# Fitting a nanobody to a DUF3173 domain

A glycine in a short loop between two helices is the landmark of this site on a DUF3173 domain-containing protein from Bacillota. Having no side chain, it leaves its backbone open to a partner, and nearby lie a hydrophobic patch and an exposed strand. Every structure and outcome described here was predicted, and none comes from a binding experiment.

Target sequence: MIKTVTKDDLIELGFSPGTARKIIHTGKVLLVNRGFAIYNNKRIGTIPATIAEELLGIELQKEA

Starting nanobody: QVQLVETGGGLVQPGGSLRLSCTASGFTFSDYQMRWVRQAPGKGLEWLSGISRSGHLRTYADSVKGRFTISRDNAKNTLYLQMNSLQPDDTAVYFCAAGKPNDQDIENLLAGMDYWGQGTQVTVSS

Predicted structure:
């Protein structure tokens, strides 16, 4: 199952809306730097859960 | 009056399991994200795990991932921590804590906690 993380998921975990936006933005920049240029698309508002885990230093589990 | 009460601590052998419960009263439990935190003897507080209001998102510190499972039952106002494969360095007082979304920071996963329990002792020893 492919898992992604949205700004709203991060807010539900307790992050402020501003911090949640920064986490998503930082994750997209990381993916672009790793060669995934589709993340330059401003309409994409999600990142893979594994990227969020990497940025935050945690394990994240999301139910469908 | 707000109250969080942890139960389920005790003495267990290495490799053993325990299930902690945290029962809430005096506030709307389902409006709060919940966390488990522990304090080993002579140490500071260590964030272990968090869970969203609905329970659909759960987070774990690297030190406990794969061994500990957080869950909640909003109908019973109860938070749980299932702890497996316990080792002596898991010995600590375990606290539950409740907070509303908005105050957590990447650098301080304990920020924004409005309510704390009194703690329950877990001792892992031969």
């Amino acid at each position: 199952m492919i898992k992604t993380v949205t700004k709203d998921d991060l807010i539900e975990l307790g992050f402020s809306p501003g911090t949640a936006r920064k986490i998503i933005h930082t994750g997209k920049v990381l993916l672009v730097n790793r060669g995934f240029a589709i993340y330059n698309n401003k309409r994409i508002g999600t990142i893979p859960a594994t990227i969020a885990e990497e940025l935050l230093g945690i394990e994240l589990q999301k139910e469908a | 009056q707000v109250q969080l009460v942890e139960t389920g601590g005790g003495l267990v052998q290495p490799g053993g399991s325990l299930r902690l419960s945290c029962t809430a009263s005096g506030f709307t439990f389902s409006d709060y994200q919940m966390r488990w935190v522990r304090q080993a003897p002579g140490k500071g507080l260590e964030w272990l795990s968090g869970i969203s209001r609905s329970g659909h998102l759960r987070t774990y510190a690297d030190s406990v991932k794969g061994r500990f499972t957080i869950s909640r039952d909003n109908a019973k106002n109860t938070l749980y921590l299932q702890m497996n494969s316990l080792q002596p360095d898991d010995t600590a007082v375990y606290f539950c804590a409740a907070g509303k979304p908005n105050d957590q920071d990447i650098e301080n996963l304990l920020a924004g906690m409005d309510y704390w329990g009194q703690g329950t002792q877990v001792t892992v020893s031969s």

Numbering runs sequentially along each chain and follows no antibody scheme. In the starting model, the binder's CDR3 lay across that glycine, target Gly14, while CDR2 and the adjoining framework paired with the target's backbone from Glu59 to Glu63. Each candidate was compared with the template, meaning the best design up to that point.

## The glycine loop and the strand edge

Binder Asn102, in CDR3, shared a backbone hydrogen bond with target Gly14. The mutation N102D was computed to be unfavorable. The candidate could not be placed reliably on the target, so its contacts are unknown. Since Asp and Asn are nearly the same size, the added negative charge is a plausible cause.

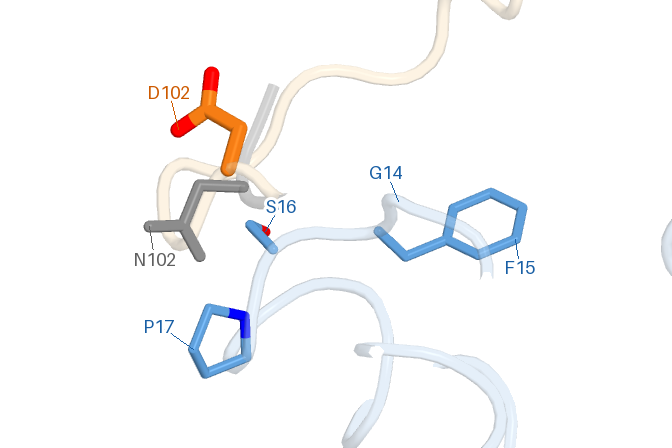
N102D, overlaid on the template's pose, beside target Gly14, Phe15, Ser16 and Pro17, with the old side chain gray, the new one orange and target residues blue. Throughout, dashed lines are the polar contacts of just the one model drawn; some don't hold up in repeat predictions, and the text doesn't count them.

In CDR2, R58N replaced an arginine that paired its backbone with target Gln61 and rested against target Glu63, forming a salt bridge. This mutation came out unfavorable in the calculation. No dependable complex emerged, but Asn is short and neutral, which suggests that the salt bridge was missed.

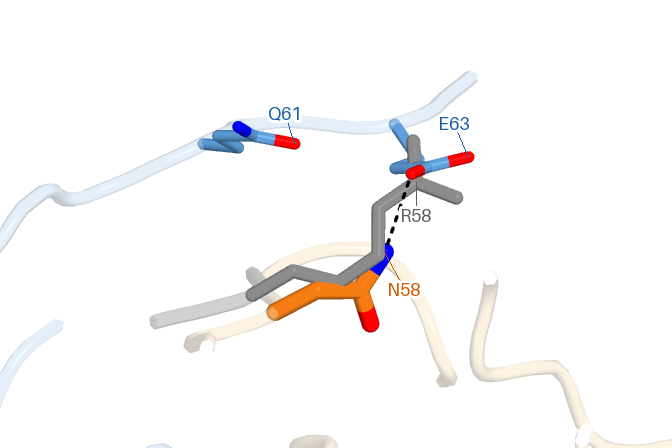
R58N with target Gln61 and Glu63.

Another candidate combined R53L in CDR2 with N102D, altering both the binder's salt bridge partner for target Glu12 and its residue bonded to target Gly14. The pair was computed to be unfavorable, and its binding geometry was uncertain. Leu cannot form a salt bridge, but N102D had already been unfavorable alone, so the effect of R53L remained open.

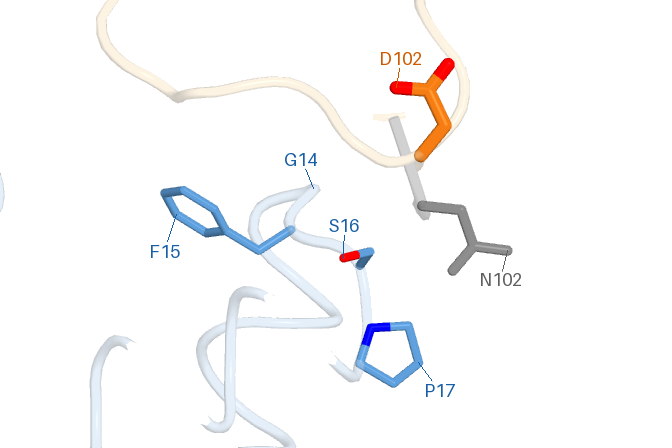
N102D beside the target stretch from Gly14 to Pro17.

T59I and N102G were then made together. Binder Thr59, in CDR2, sat against target Leu13, Ile58 and Leu60, while Asn102 held its backbone bond to target Gly14. The combination was computed to be favorable and became the template.

Binder Ile59 met the same hydrophobic residues, probably suiting them better with no hydroxyl to bury. Binder Gly102 kept the Gly14 bond and added a backbone bond to target Ser16, perhaps because glycine can adopt backbone angles that strain other residues. Elsewhere, binder Tyr60 stopped packing against target Glu59, and binder Ile106 drew away from target Leu56. Neither mutation was made alone, so the credit belongs to the pair.

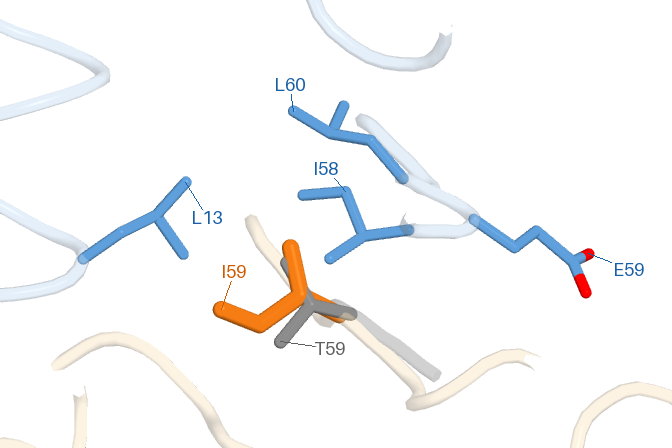
T59I among target Leu13, Ile58, Glu59 and Leu60.

## The helix end at target Glu12 and Leu13

Binder Ser52, in CDR2, was tucked against target Glu12. Replacing it through S52H was computed to be strongly unfavorable. The model offered no trustworthy pose, but an imidazole ring needs much more room than a hydroxyl, and crowding against the helix is a reasonable guess.

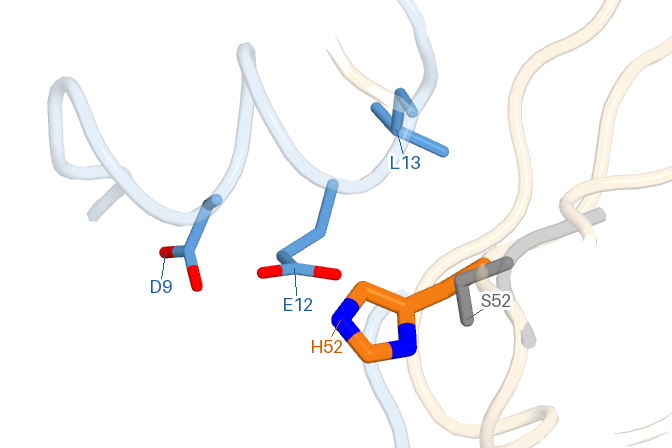
S52H with target Asp9, Glu12 and Leu13.

Q33L changed a CDR1 glutamine that leaned on target Gly14. The computed effect was favorable, and Leu33 joined Ile59 and Gly102 in the template. The leucine only grazed target Glu12, Leu13 and Gly14, so direct contacts explain little. Possibly a nonpolar side chain was easier to accommodate than an amide at the rim of the hydrophobic patch.

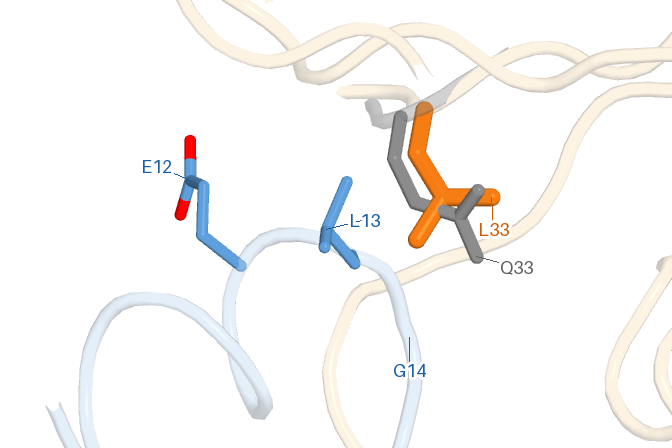
Q33L beside target Glu12, Leu13 and Gly14.

## CDR3 along the target loop

In the model of this template, binder Gly102 lay in light contact with target Ile11 and the stretch from Gly14 to Pro17. G102T, which introduced a β-branched side chain, was computed to be unfavorable. Thr102 brushed only target Ser16 and Pro17, while binder Gln104 lost its packing against target Gly14 and its backbone bond to Ser16. The side chain seems to have shifted the neighboring part of CDR3.

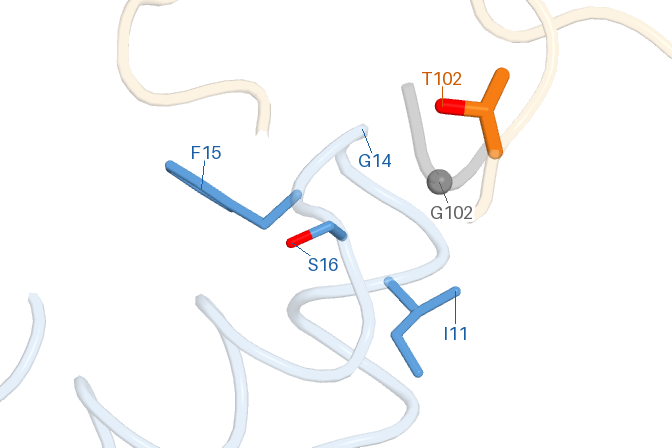
G102T with target Ile11, Gly14, Phe15 and Ser16.

The next candidate carried S54A in CDR2 and D105S in CDR3. Ser54 had no consistent contact with the target, and Asp105 skimmed target Phe15 and Thr19. Together the mutations were computed to be unfavorable. Ala54 stayed out of contact, Ser105 kept only a faint touch on Phe15, and binder Gly102 gained a backbone bond to target Gly14. These contacts do not account for the result.

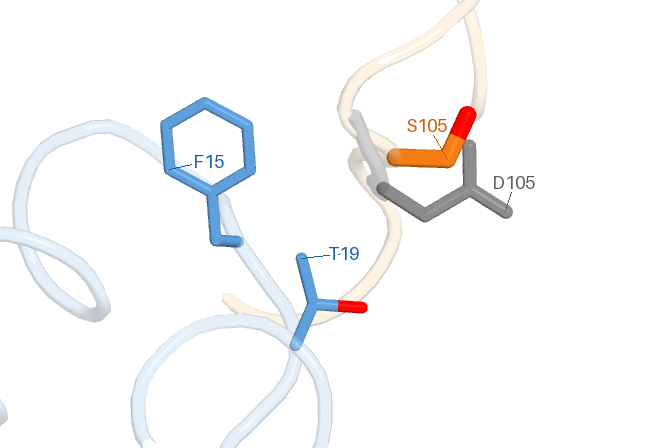
D105S near target Phe15 and Thr19.

G102E put a long, acidic side chain where the binder's glycine had lightly met target Ile11 and the Gly14 loop. The computed result was strongly unfavorable. Glu102 did pack against Ile11, but that probably brought a charge close to a nonpolar surface. Aspartate had also fared poorly here, consistent with a position that tolerates acids badly.

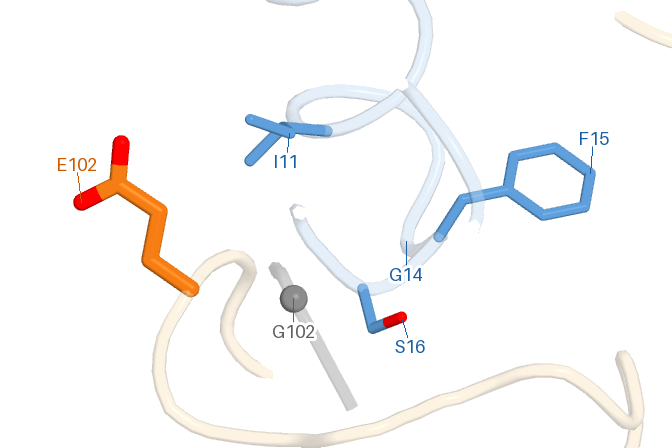
G102E with target Ile11, Gly14, Phe15 and Ser16.

One residue earlier, P101N replaced a binder proline that rested on target Ile11. This was computed to be unfavorable. Asn101 found no lasting contact with the target, so the mutation likely cost a small hydrophobic contact, and perhaps also the stiffness that proline gives a loop.

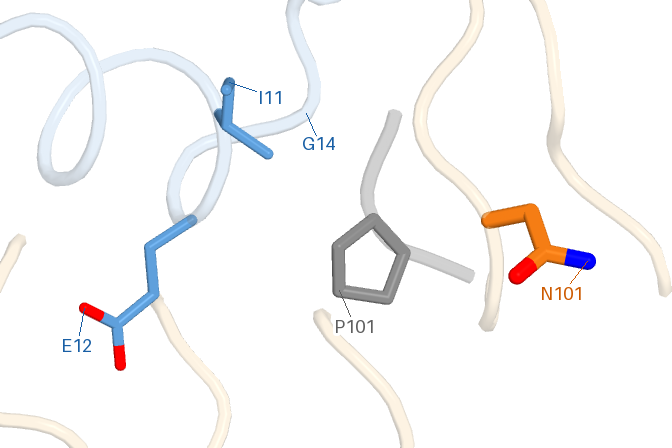
P101N near target Ile11, Glu12 and Gly14.

With G102R, a positive charge took the place of the glycine and its glancing contacts with target Ile11 and Gly14 through Pro17. The calculation rated it unfavorable. Arg102 just reached target Phe15 and Ser16, and binder Gln104 lost the same contacts as it had with Thr102. Neutral, acidic and basic replacements all trailed glycine, which points to limited space or a demanding backbone shape as the shared problem.

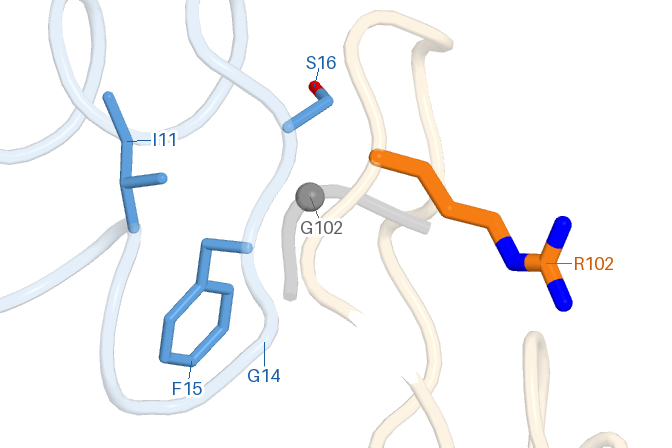
G102R with target Ile11, Gly14, Phe15 and Ser16.

## The CDR2 strand and the middle of CDR3

Binder Leu57, in CDR2, bridged the target's helix and strand by touching Asp9, Leu13 and Lys62. The mutation L57V was computed to be strongly unfavorable. No reliable placement was found for the candidate. Valine is shorter and branches closer to the backbone, so it may have been unable to span the gap despite being hydrophobic.

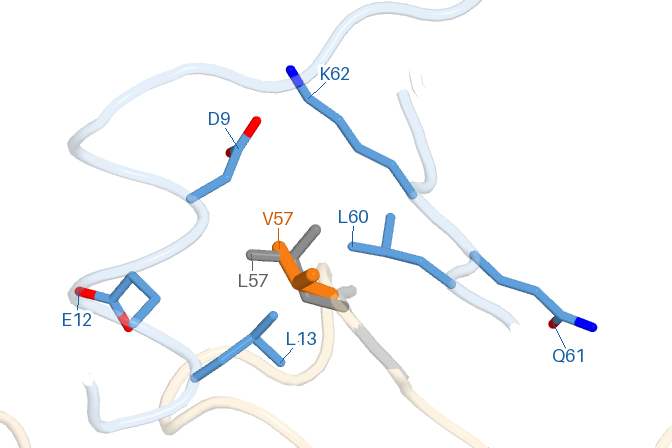
L57V among target Asp9, Glu12, Leu13, Leu60, Gln61 and Lys62.

H56S in CDR2 came paired with Q104F in CDR3. His56 made a backbone bond to target Glu63, while Gln104 bonded through its backbone to target Gly14 and Ser16 and lay against Gly14 and Phe15. The computed outcome was strongly unfavorable.

Ser56 retained its bond, and Phe104 kept everything but the bond to Ser16. Binder Leu109 also lost contact with target Phe15, although binder Gly102 gained a backbone bond to Gly14. The aromatic ring may have disturbed the seating of CDR3, but a cost from H56S cannot be excluded.

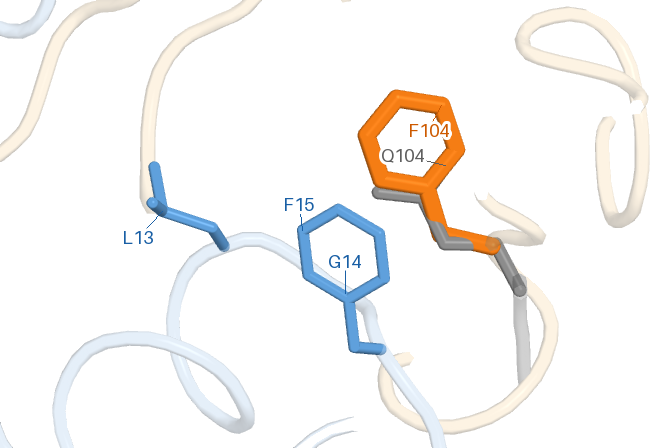
Q104F beside target Leu13, Gly14 and Phe15.

## The surfaces around target Thr19 and Leu13

Binder Ile106, in CDR3, contacted target Phe15, Thr19, Ile23 and Leu56 in the current template. I106G removed its side chain. This was computed to be strongly favorable, and Gly106 was carried forward.

The backbone of Gly106 now hydrogen-bonded to target Thr19. Binder Asp105 gained a hydrogen bond to target Ser16, binder Gly102 a backbone bond to target Gly14, and binder Leu33 packing against target Leu13, while binder Gln104 stopped packing on Gly14. Glycine probably let the loop settle into a shape with better hydrogen bonding. A side chain can make sensible contacts of its own and still hold its neighbors out of position.

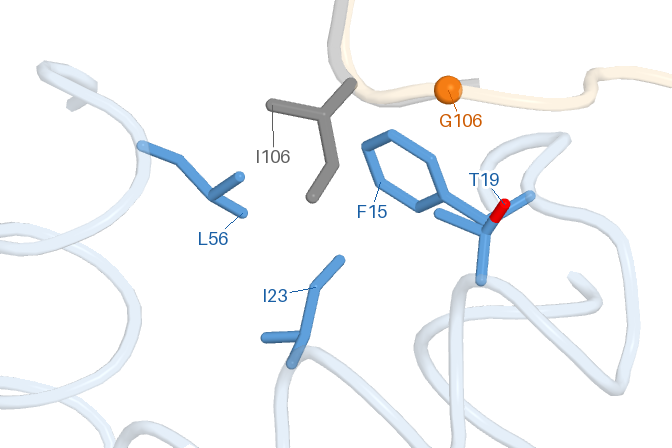
I106G with target Phe15, Thr19, Ile23 and Leu56.

L33G and I59L were made together on that template, where binder Leu33 touched target Leu13 and binder Ile59 covered target Leu13, Ile58 and Leu60. The candidate was computed to be strongly unfavorable. Leu59 kept the same partners, but Gly33 had no stable contact. Binder Ser52, Arg53 and Leu57 picked up contacts with target Glu12, evidently without compensating. A gap left beside Leu13 is a plausible explanation, though the altered branching at position 59 could also have mattered.

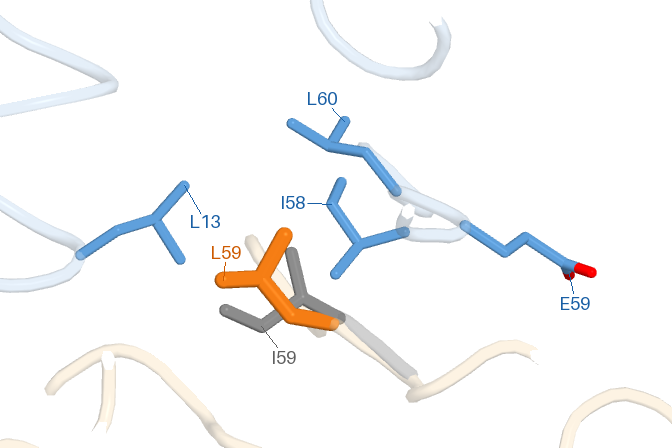
I59L among target Leu13, Ile58, Glu59 and Leu60.

G106E replaced the binder glycine whose backbone bonded to target Thr19. Its computed effect was strongly unfavorable. Glu106 made only slight contact with target Phe15 and Thr19. Binder Gly102 lost its backbone bond to target Gly14, and binder Gln104 and Glu107 came away from target Phe15 and Ile23, respectively. With both Ile and Glu far behind Gly, bulk at this position probably interfered with the fit of the whole loop.

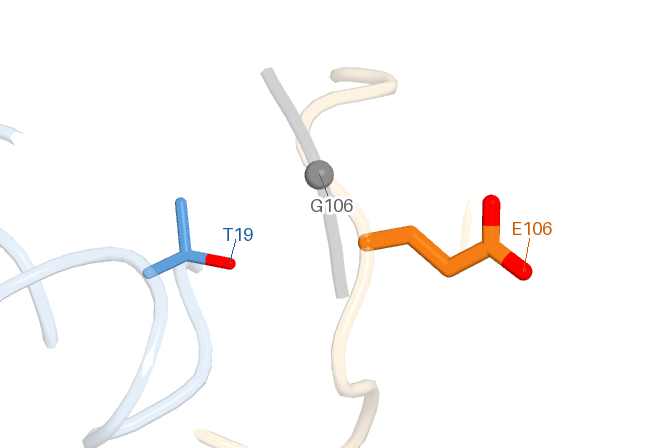
G106E beside target Thr19.

## The interface as a whole

The best design in the series carried Q33L, T59I, N102G and I106G, and was computed to be far more favorable than the starting nanobody, with a confidently predicted interface.

Final sequence: QVQLVETGGGLVQPGGSLRLSCTASGFTFSDYLMRWVRQAPGKGLEWLSGISRSGHLRIYADSVKGRFTISRDNAKNTLYLQMNSLQPDDTAVYFCAAGKPGDQDGENLLAGMDYWGQGTQVTVSS

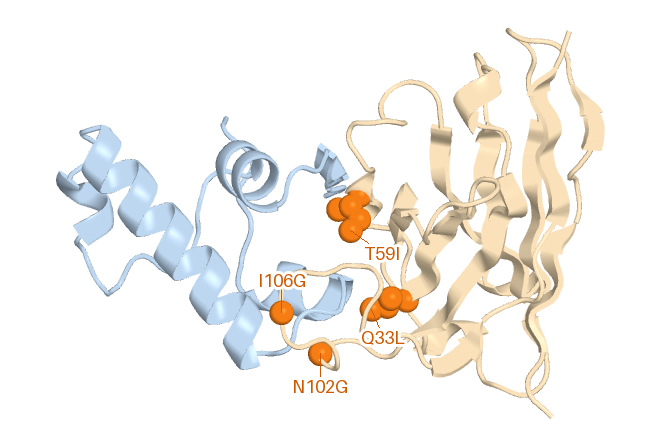
The final complex, with the target pale blue, the binder pale orange and the side chains that differ from the start as orange spheres.

Along the target strand, the predictions favored backbone pairing, with binder His56, Arg58 and Tyr60 bonded to target Glu63, Gln61 and Glu59, respectively. Binder Arg53 and Arg58 added salt bridges to target Glu12 and Glu63, though only Arg58 was varied by itself. Over the patch formed by target Leu13, Ile58 and Leu60, they favored aliphatic side chains: Leu at binder positions 33 and 57, and Ile at 59, whose support came only from paired mutations. Framework Trp47 helped cover target Ile58.

Across target Gly14, Ser16 and Thr19, the predictions favored a CDR3 able to bring its backbone close, with glycine at 102 and 106. Flanking those hydrogen bonds, binder Pro101 rested on target Ile11, binder Glu107 on target Ile23 and Leu56, and binder Leu109 on target Phe15. For predicted binding, the binder changes to avoid were added side chains at 102 or 106, notably Glu, a bulky ring at 52, a shorter residue at 57, and Asn in place of Arg58 or Pro101.